Designing a minibinder against a Bacillota cyclase

The target is a cyclase from Bacillota, possibly one domain of the full protein.

Target sequence: MKIIDLSYTIDKNCMTCGTPWHEKVKLAPLGTLATVGRNTHSITLGSHTGTHMDAPLHFLDRTAGIDQVDLDKICGSCQVVNMTHKGTGDIVSLQDVKPLAVTKRMLFRFDWFRHWQTTQFYKDFPFFSEDAARYLVDGGMRVLALDTPSPDTGAAIGKMDDSPVHKILLKSDVTIIEYLTNTDQLDLTKSHTIFPLPLKLRDCDGAPSRVIVLEE

Starting minibinder: RHDLRDRDDMERLLRKYYGDKGEAVLELAFRKTARDNGYDPDVVTYDNPEFFAELKDFINNFVDFWFPDLQ

Structure prediction before any mutation:
């Protein structure tokens, strides 16, 4: 059994998409060993910071927050799908997903983490067509895990353009996990069990998450 | 980059890209810039030249990134 950590470090340099509605990370010392005999910090971060999970509340008012996510749904066997042939500007189409066995938890690997901490990370990453997303949902997928910033086009982020793939997924109670890293460490010949564990933030639209995979 | 001389210039720019939400986006940008740079968002004003410069830079950077103006 091997544990693979698919989570970015959250530090003061942790990249955000730079919009006014996304919070910058601050990790500020409060107490120190010299002052009060212990180290403590004030932690400020956005709900969609680094490796994180979306709740339906992210796009759907009056729905469940991240504190209500069903752990039995999000934790378990996970199919790792190699999509590393998809590059800048490419789309995961219906034709790309039809050959797949649709399973409850699917991790789509693009290796997009190679752009982390660059402006390219938020530009032209591969995303899903609406009919591909509907096909996966109809086939029984309940967890979508990505090493990209979003299942929708990057153009939607800063322009406030529509995010139809998010809505297709979240309306069907499909959990979305974004900003995975280290996905190139996954051996596609082995079995994987995913544990994507978000902070239990009351009524929040998402949360930073420690995401691990057990590989056997 | 845009020449943003005062709050009204900033609001006009953001209304150009976000329509009737432009003022709300400006308020979010103002408060985020304050928090990012160690100002109290309930105290600082557009008249503070150091804060204004930071706010102008932030607005220009995210607008240029998301709405590139290529003439």

All structures and effects described here come from computational predictions, scored at the binding interface, rather than from measurements.

1. The first design pairs V25->A with L28->A, and it is a far poorer predicted binder than the starting sequence, our initial working design. Both residues sit on the binder's second helix. L28 lies against P20 and W21 in a target loop, while V25 grazes those two and M160. With the alanines in place, the prediction finds no reliable way to dock the binder. Proline and tryptophan offer broad, nonpolar rings, and alanine's lone methyl group is probably too short to cover them.

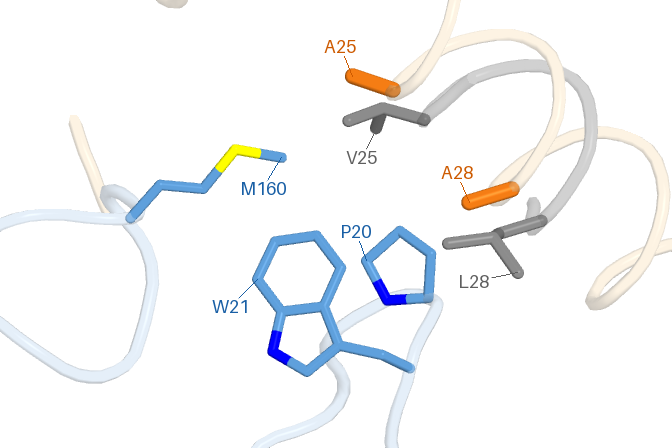
V25->A and L28->A beside the target's P20, W21 and M160, with old side chains in gray, new ones in orange and target residues in blue. Throughout, dashed lines are the polar contacts of just the one model drawn; some don't hold up in repeat predictions, and the text doesn't count them.

2. With A29->Y and K32->W, the design comes out far behind in the prediction. In the working design, these two helix 2 residues both touch the target's P20, and K32 also hydrogen bonds to the backbone of the target's H22. The mutant has no convincing bound arrangement. Two large aromatic groups may crowd a place where an alanine and a flexible lysine fit, though either mutation could be responsible.

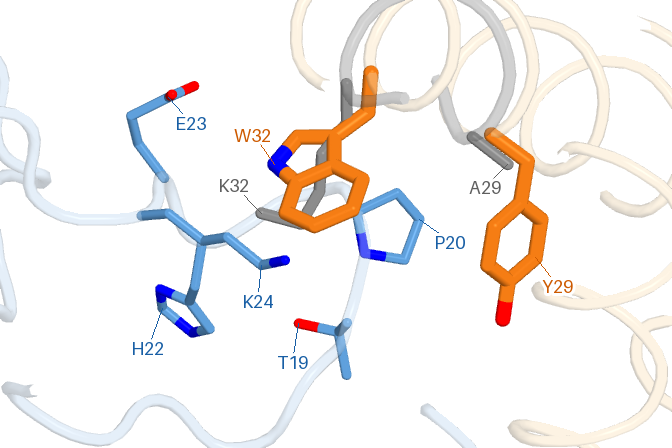
A29->Y and K32->W with the target's T19, P20, H22, E23 and K24.

3. Next come Y18->E and F67->E, which leave the design far inferior by the score. Y18, on helix 1, hydrogen bonds to the backbone of the target's G158 and rests against K159 and M160. F67, in the loop after helix 3, also leans on K159. Glutamates might seem natural partners for a lysine, yet the binder's placement becomes uncertain. Lysine has a long hydrocarbon stem beneath its charge, and covering that stem with rings may matter more at these positions than attracting its tip.

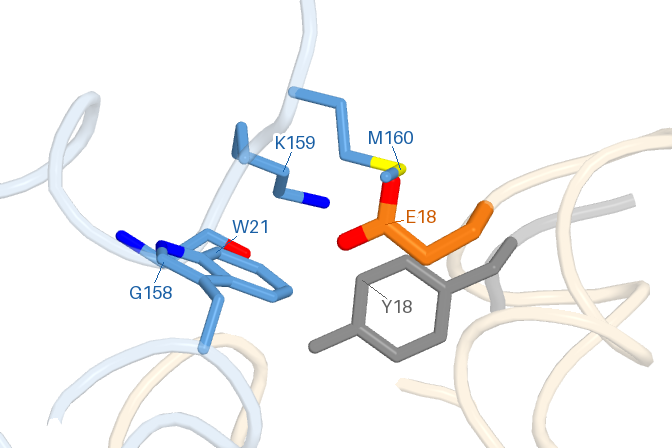
Y18->E near the target's W21, G158, K159 and M160.

4. Combining V25->K with F67->N gives a much poorer predicted binder. The original valine sits at the edge of the target's P20, W21 and M160, and the phenylalanine lies on K159. No dependable complex emerges, so there are no new contacts to read. A likely difficulty is that one mutation brings a charge to a greasy patch while the other replaces a broad ring with a small amide.

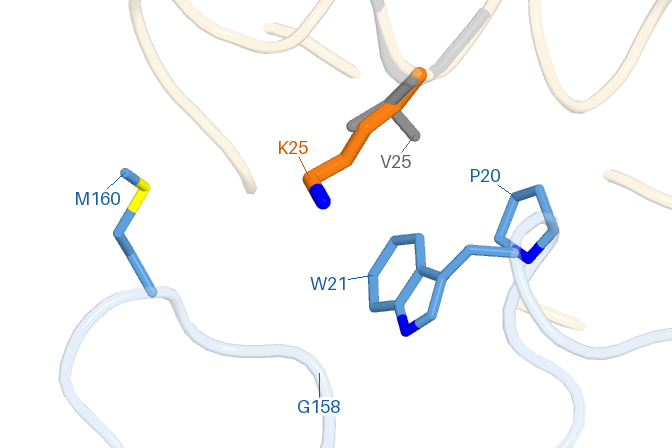
V25->K alongside the target's P20, W21, G158 and M160.

5. The design carrying K21->L and V25->Q falls far behind in the prediction. The binder's K21, on helix 2, only brushes the target's M160, and V25 makes similarly light contacts. Even so, the mutant cannot be placed on the target with confidence. Alanine, lysine and glutamine at position 25 have now all appeared in large setbacks. Valine may matter more than its contacts suggest, perhaps by supporting the binder's own fold, but each substitution has had a companion mutation.

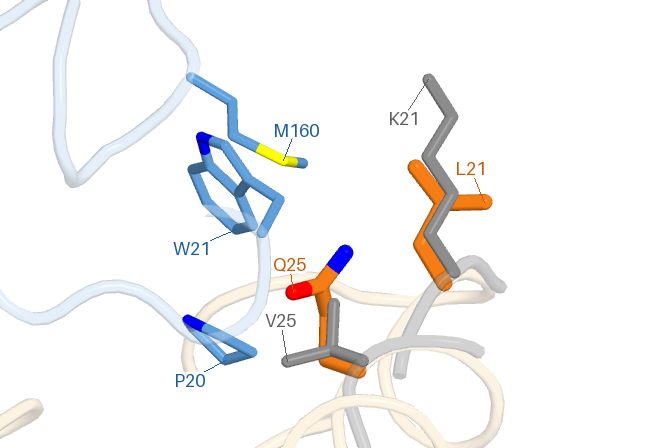
K21->L and V25->Q near the target's P20, W21 and M160.

6. Introducing D36->Y and L70->E produces a better predicted binder. D36, on helix 2, touches the target's K24 but also holds a negative charge close to the target's E23. Tyrosine keeps the K24 contact and removes that likely repulsion. In the binder's tail, L70 has no lasting contact, whereas E70 just reaches the target's oppositely charged K159. Either change could help.

The surrounding interface adjusts too. V25 settles onto the target's W21, K32 adds a hydrogen bond to the T19 backbone, and the binder's W66 meets Y122. In exchange, L28 leaves W21, and the backbone of the binder's R35 loses a hydrogen bond to K26. Both mutations enter the working design.

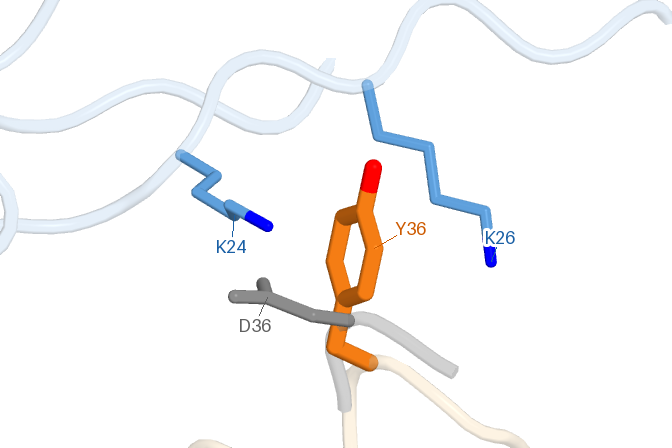
D36->Y with the target's K24 and K26.

7. V25->T together with L28->R is far inferior by the score to the new working design. Threonine is about the size of valine but swaps a methyl group for a hydroxyl, and the firm contact with the target's W21 fades to glancing ones with P20, W21 and M160. Arginine still lies against P20, as leucine does. The contacts change only modestly for so large a drop, so the cost may come from putting polar and charged groups against a nonpolar surface.

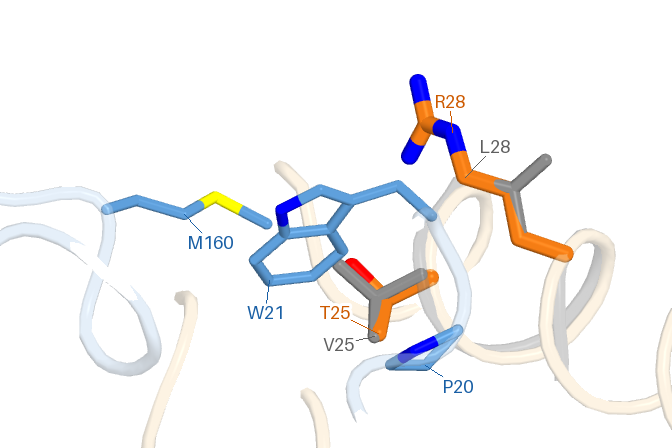
V25->T and L28->R beside the target's P20, W21 and M160.

8. The pair E50->D and A53->S comes out about level in the prediction. Both positions are on helix 3, and neither holds a contact with the target before or after mutation. Shortening an acidic side chain and adding a hydroxyl away from the interface appear to matter little. The working design stays as it is.

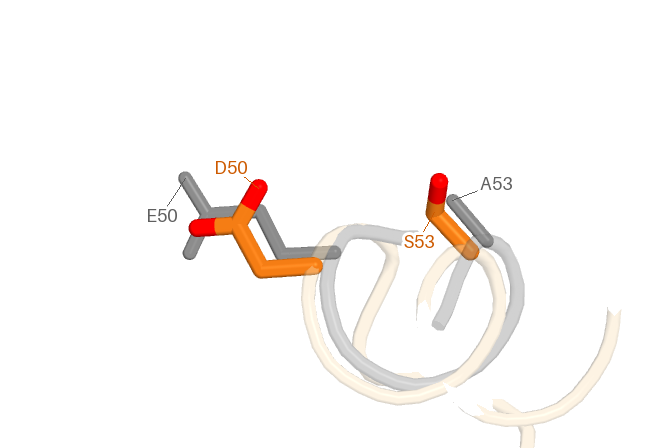
E50->D and A53->S, with no target residue close enough to be drawn.

9. With K32->Q and D64->E, the design is superior by the score. K32 hydrogen bonds to the backbone of the target's T19 and H22 and touches P20 and K24. Glutamine instead bonds to the backbone at P20, H22 and K24 while resting against E23. Its neutral amide can both donate and accept hydrogen bonds, whereas lysine's tip only donates, which plausibly suits a loop with exposed backbone groups.

Elsewhere, L28 regains the target's W21, and on helix 3, F58 reaches K24 and W66 reaches G154. Position 64, also on helix 3, stays clear of the target with either acid. Glutamine is therefore the likelier source of the gain, although it is not tested alone. The working design takes both mutations.

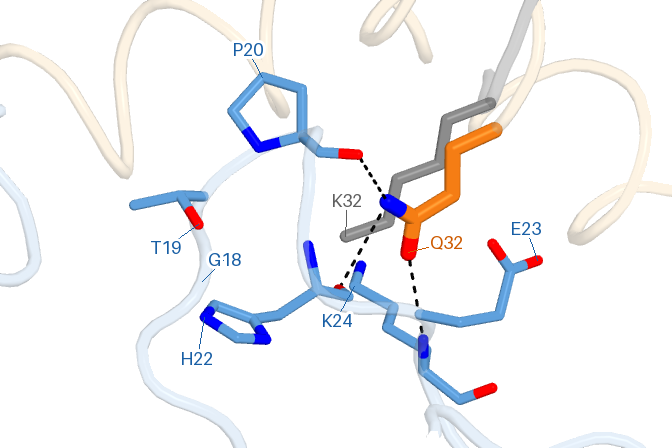
K32->Q among the target's G18, T19, P20, H22, E23 and K24.

10. Adding V43->K and E50->D makes an essentially equivalent predicted binder. Position 43 lies in the loop between helices 2 and 3, and like position 50, it has no sustained contact with the target in either form. V25 picks up a contact with the target's P20, with no evident benefit. The mutations are not carried forward.

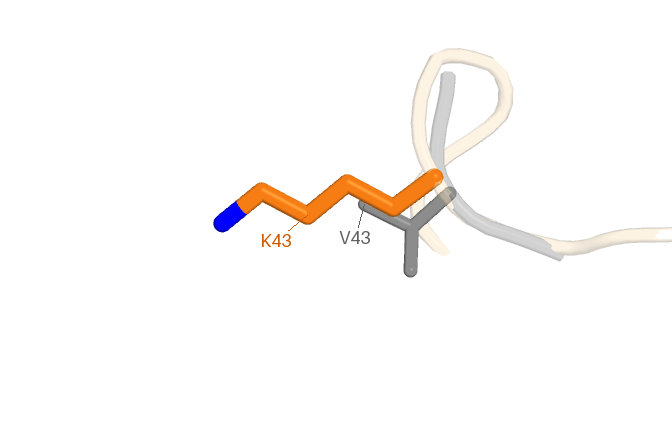
V43->K, with no target residue near enough to be shown.

11. Y18->H and F67->S put the design behind in the prediction. In the working design, Y18 spans the target's W21, K159 and M160 and hydrogen bonds to the G158 backbone. The shorter histidine keeps only M160. Serine at 67 scarcely reaches K159, and W66 loses G154, although the binder's F62 gains a contact with W21. As in design 3, replacing these two large rings probably leaves the target's surface around K159 poorly covered.

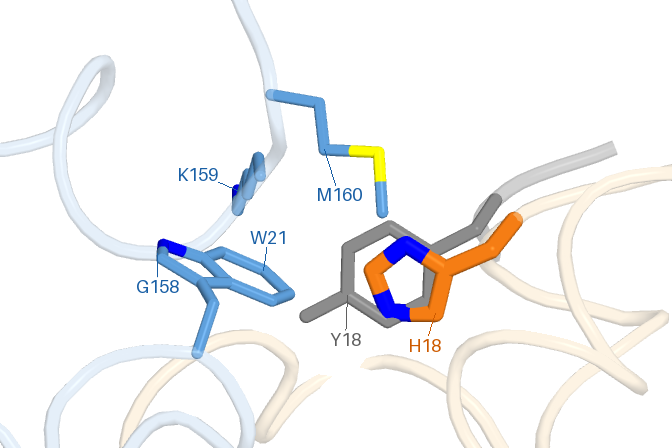
Y18->H with the target's W21, G158, K159 and M160.

12. The design with F58->M and F67->Q is a poorer predicted binder. F58 touches both P20 and K24 on the target, while methionine keeps only P20. Glutamine at 67 makes just a faint contact with K159. The binder's Q32 also shifts, trading its hydrogen bond to the K24 backbone for one to T19 and leaning on K24 instead of E23, and W66 again loses G154. Flexible side chains seem to be incomplete substitutes for these flat rings, though the two effects cannot be separated.

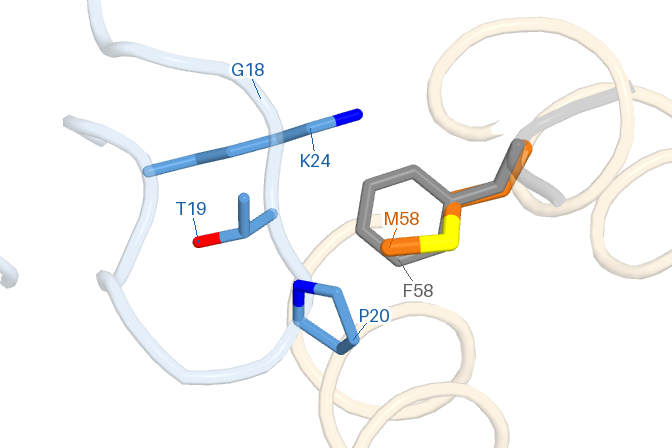
F58->M near the target's G18, T19, P20 and K24.

13. Mutating A29->P and R35->K leaves the design far inferior by the score. A29 sits against the target's P20, and R35 forms a salt bridge with the target's E23. The prediction no longer settles on a trustworthy complex. Lysine keeps the positive charge, albeit with a shorter reach. Proline is the stronger suspect, because it cannot donate the backbone hydrogen bond a helix needs and could distort helix 2 right where it meets the target.

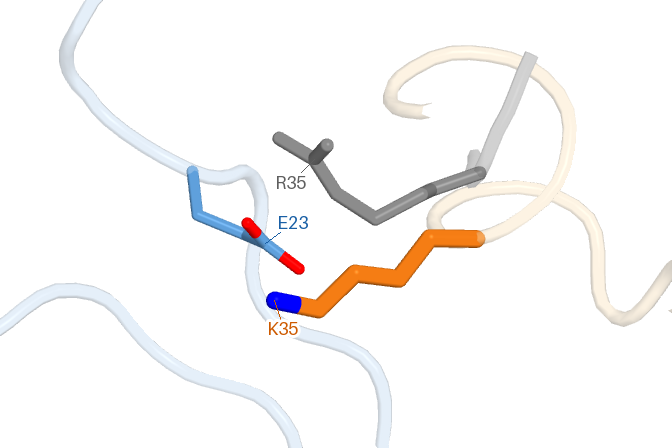
R35->K beside the target's E23.

14. Y36->N paired with F58->Y comes out behind in the prediction. In the working design, Y36 lies on the target's K24 and uses its backbone to hydrogen bond to K26, on a target strand. Asparagine retains only the K24 contact. Tyrosine at 58 stays on P20 and adds hydrogen bonds to the backbone of G18 and T19, but it loses K24. Meanwhile, L28 slips off W21 and Q32 gives up its bond to the K24 backbone. The new hydrogen bonds apparently do not make up for what is lost around them.

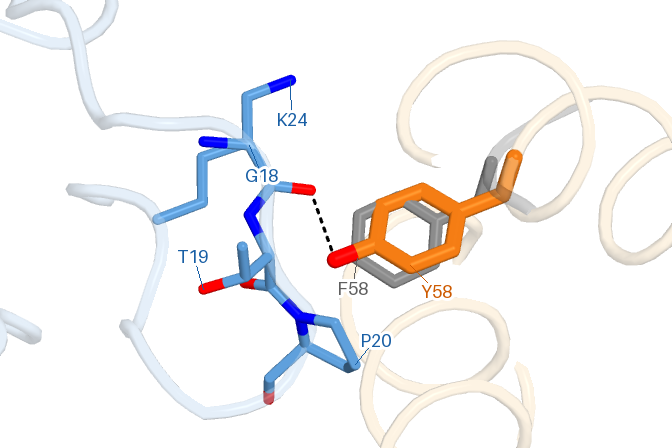
F58->Y with the target's G18, T19, P20 and K24.

15. Q32->E and F67->W yield a far poorer predicted binder. Glutamate has nearly the shape of glutamine, but its charged side chain cannot donate hydrogen bonds. The bonds to the backbone of the target's P20 and H22 disappear, leaving the one to K24, and a negative charge now sits beside the target's E23. Tryptophan at 67 preserves the contact with K159. The contacts thus point to position 32, without ruling out a cost from the larger ring.

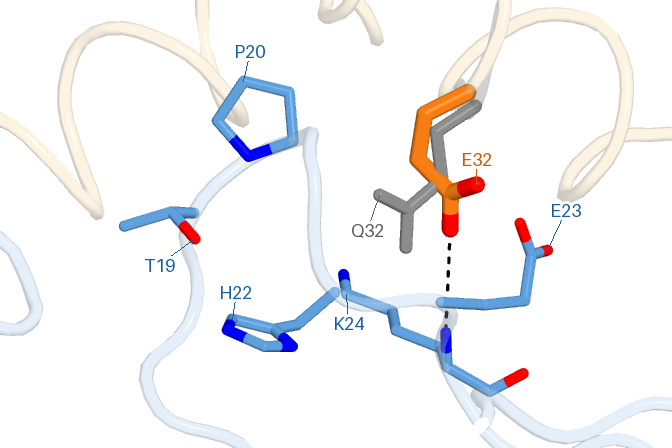
Q32->E among the target's T19, P20, H22, E23 and K24.

16. With Q32->K and Y36->E, the design is inferior by the score. The restored lysine touches the target's P20 and hydrogen bonds to the H22 backbone, but lacks glutamine's bonds to P20 and K24. Glutamate at 36 keeps the K24 contact and loses the backbone bond to K26. F58 also parts from K24, and W66 from G154. Returning to a lysine and an acid, much as in the starting sequence, seems to loosen the fit along this loop.

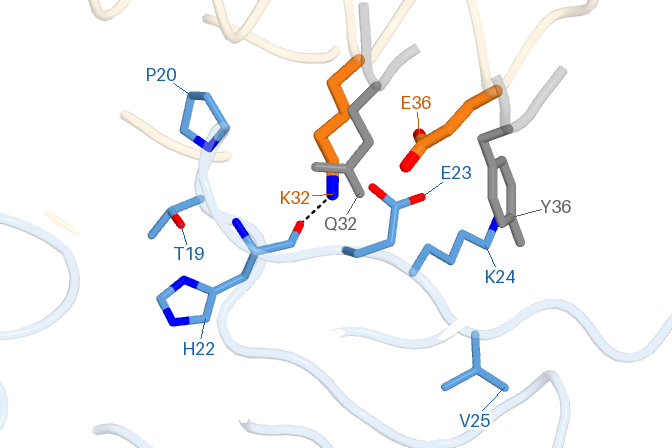
Q32->K and Y36->E with the target's T19, P20, H22, E23, K24 and V25.

The best design overall is design 9, which carries K32->Q, D36->Y, D64->E and L70->E. It is a far better predicted binder than the starting sequence, and its interface is modelled with confidence.

Final minibinder: RHDLRDRDDMERLLRKYYGDKGEAVLELAFRQTARYNGYDPDVVTYDNPEFFAELKDFINNFVEFWFPDEQ

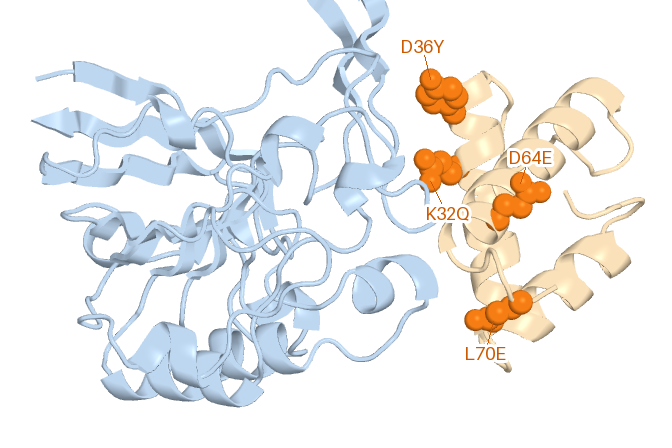
The whole final complex, with the target in pale blue, the binder in pale orange and side chains that differ from the start as orange spheres.

Because the mutations come in pairs, advice on any one position is an inference. The predictions favor a nonpolar cradle for the target's P20 and W21, built from the binder's V25, L28, a small A29, F58 and F62. Along the rest of that loop, they favor a neutral amide at 32 to hydrogen bond with the backbone, R35 to pair with E23, and an uncharged ring at 36 to lie on K24.

Around the target's G158, K159 and M160, they favor the aromatic Y18 and F67, with an acid at 70, which forms a salt bridge with K159 in the final model. The binder's F65 covers the target's T119, Y122 and K123, while W66 hydrogen bonds to the C17 backbone and touches T19, Y122, G154, I157 and G158. These two aromatics and F62 are never mutated, so only their contacts speak for them.

The predictions argue against acids near the target's E23, shrunken or polar side chains at 25 and 28, added bulk at 29 and 32, proline within helix 2, and replacing the rings at 18, 58 and 67 with smaller or more flexible groups. The changes tried at 43, 50 and 53, away from the interface, make little predicted difference.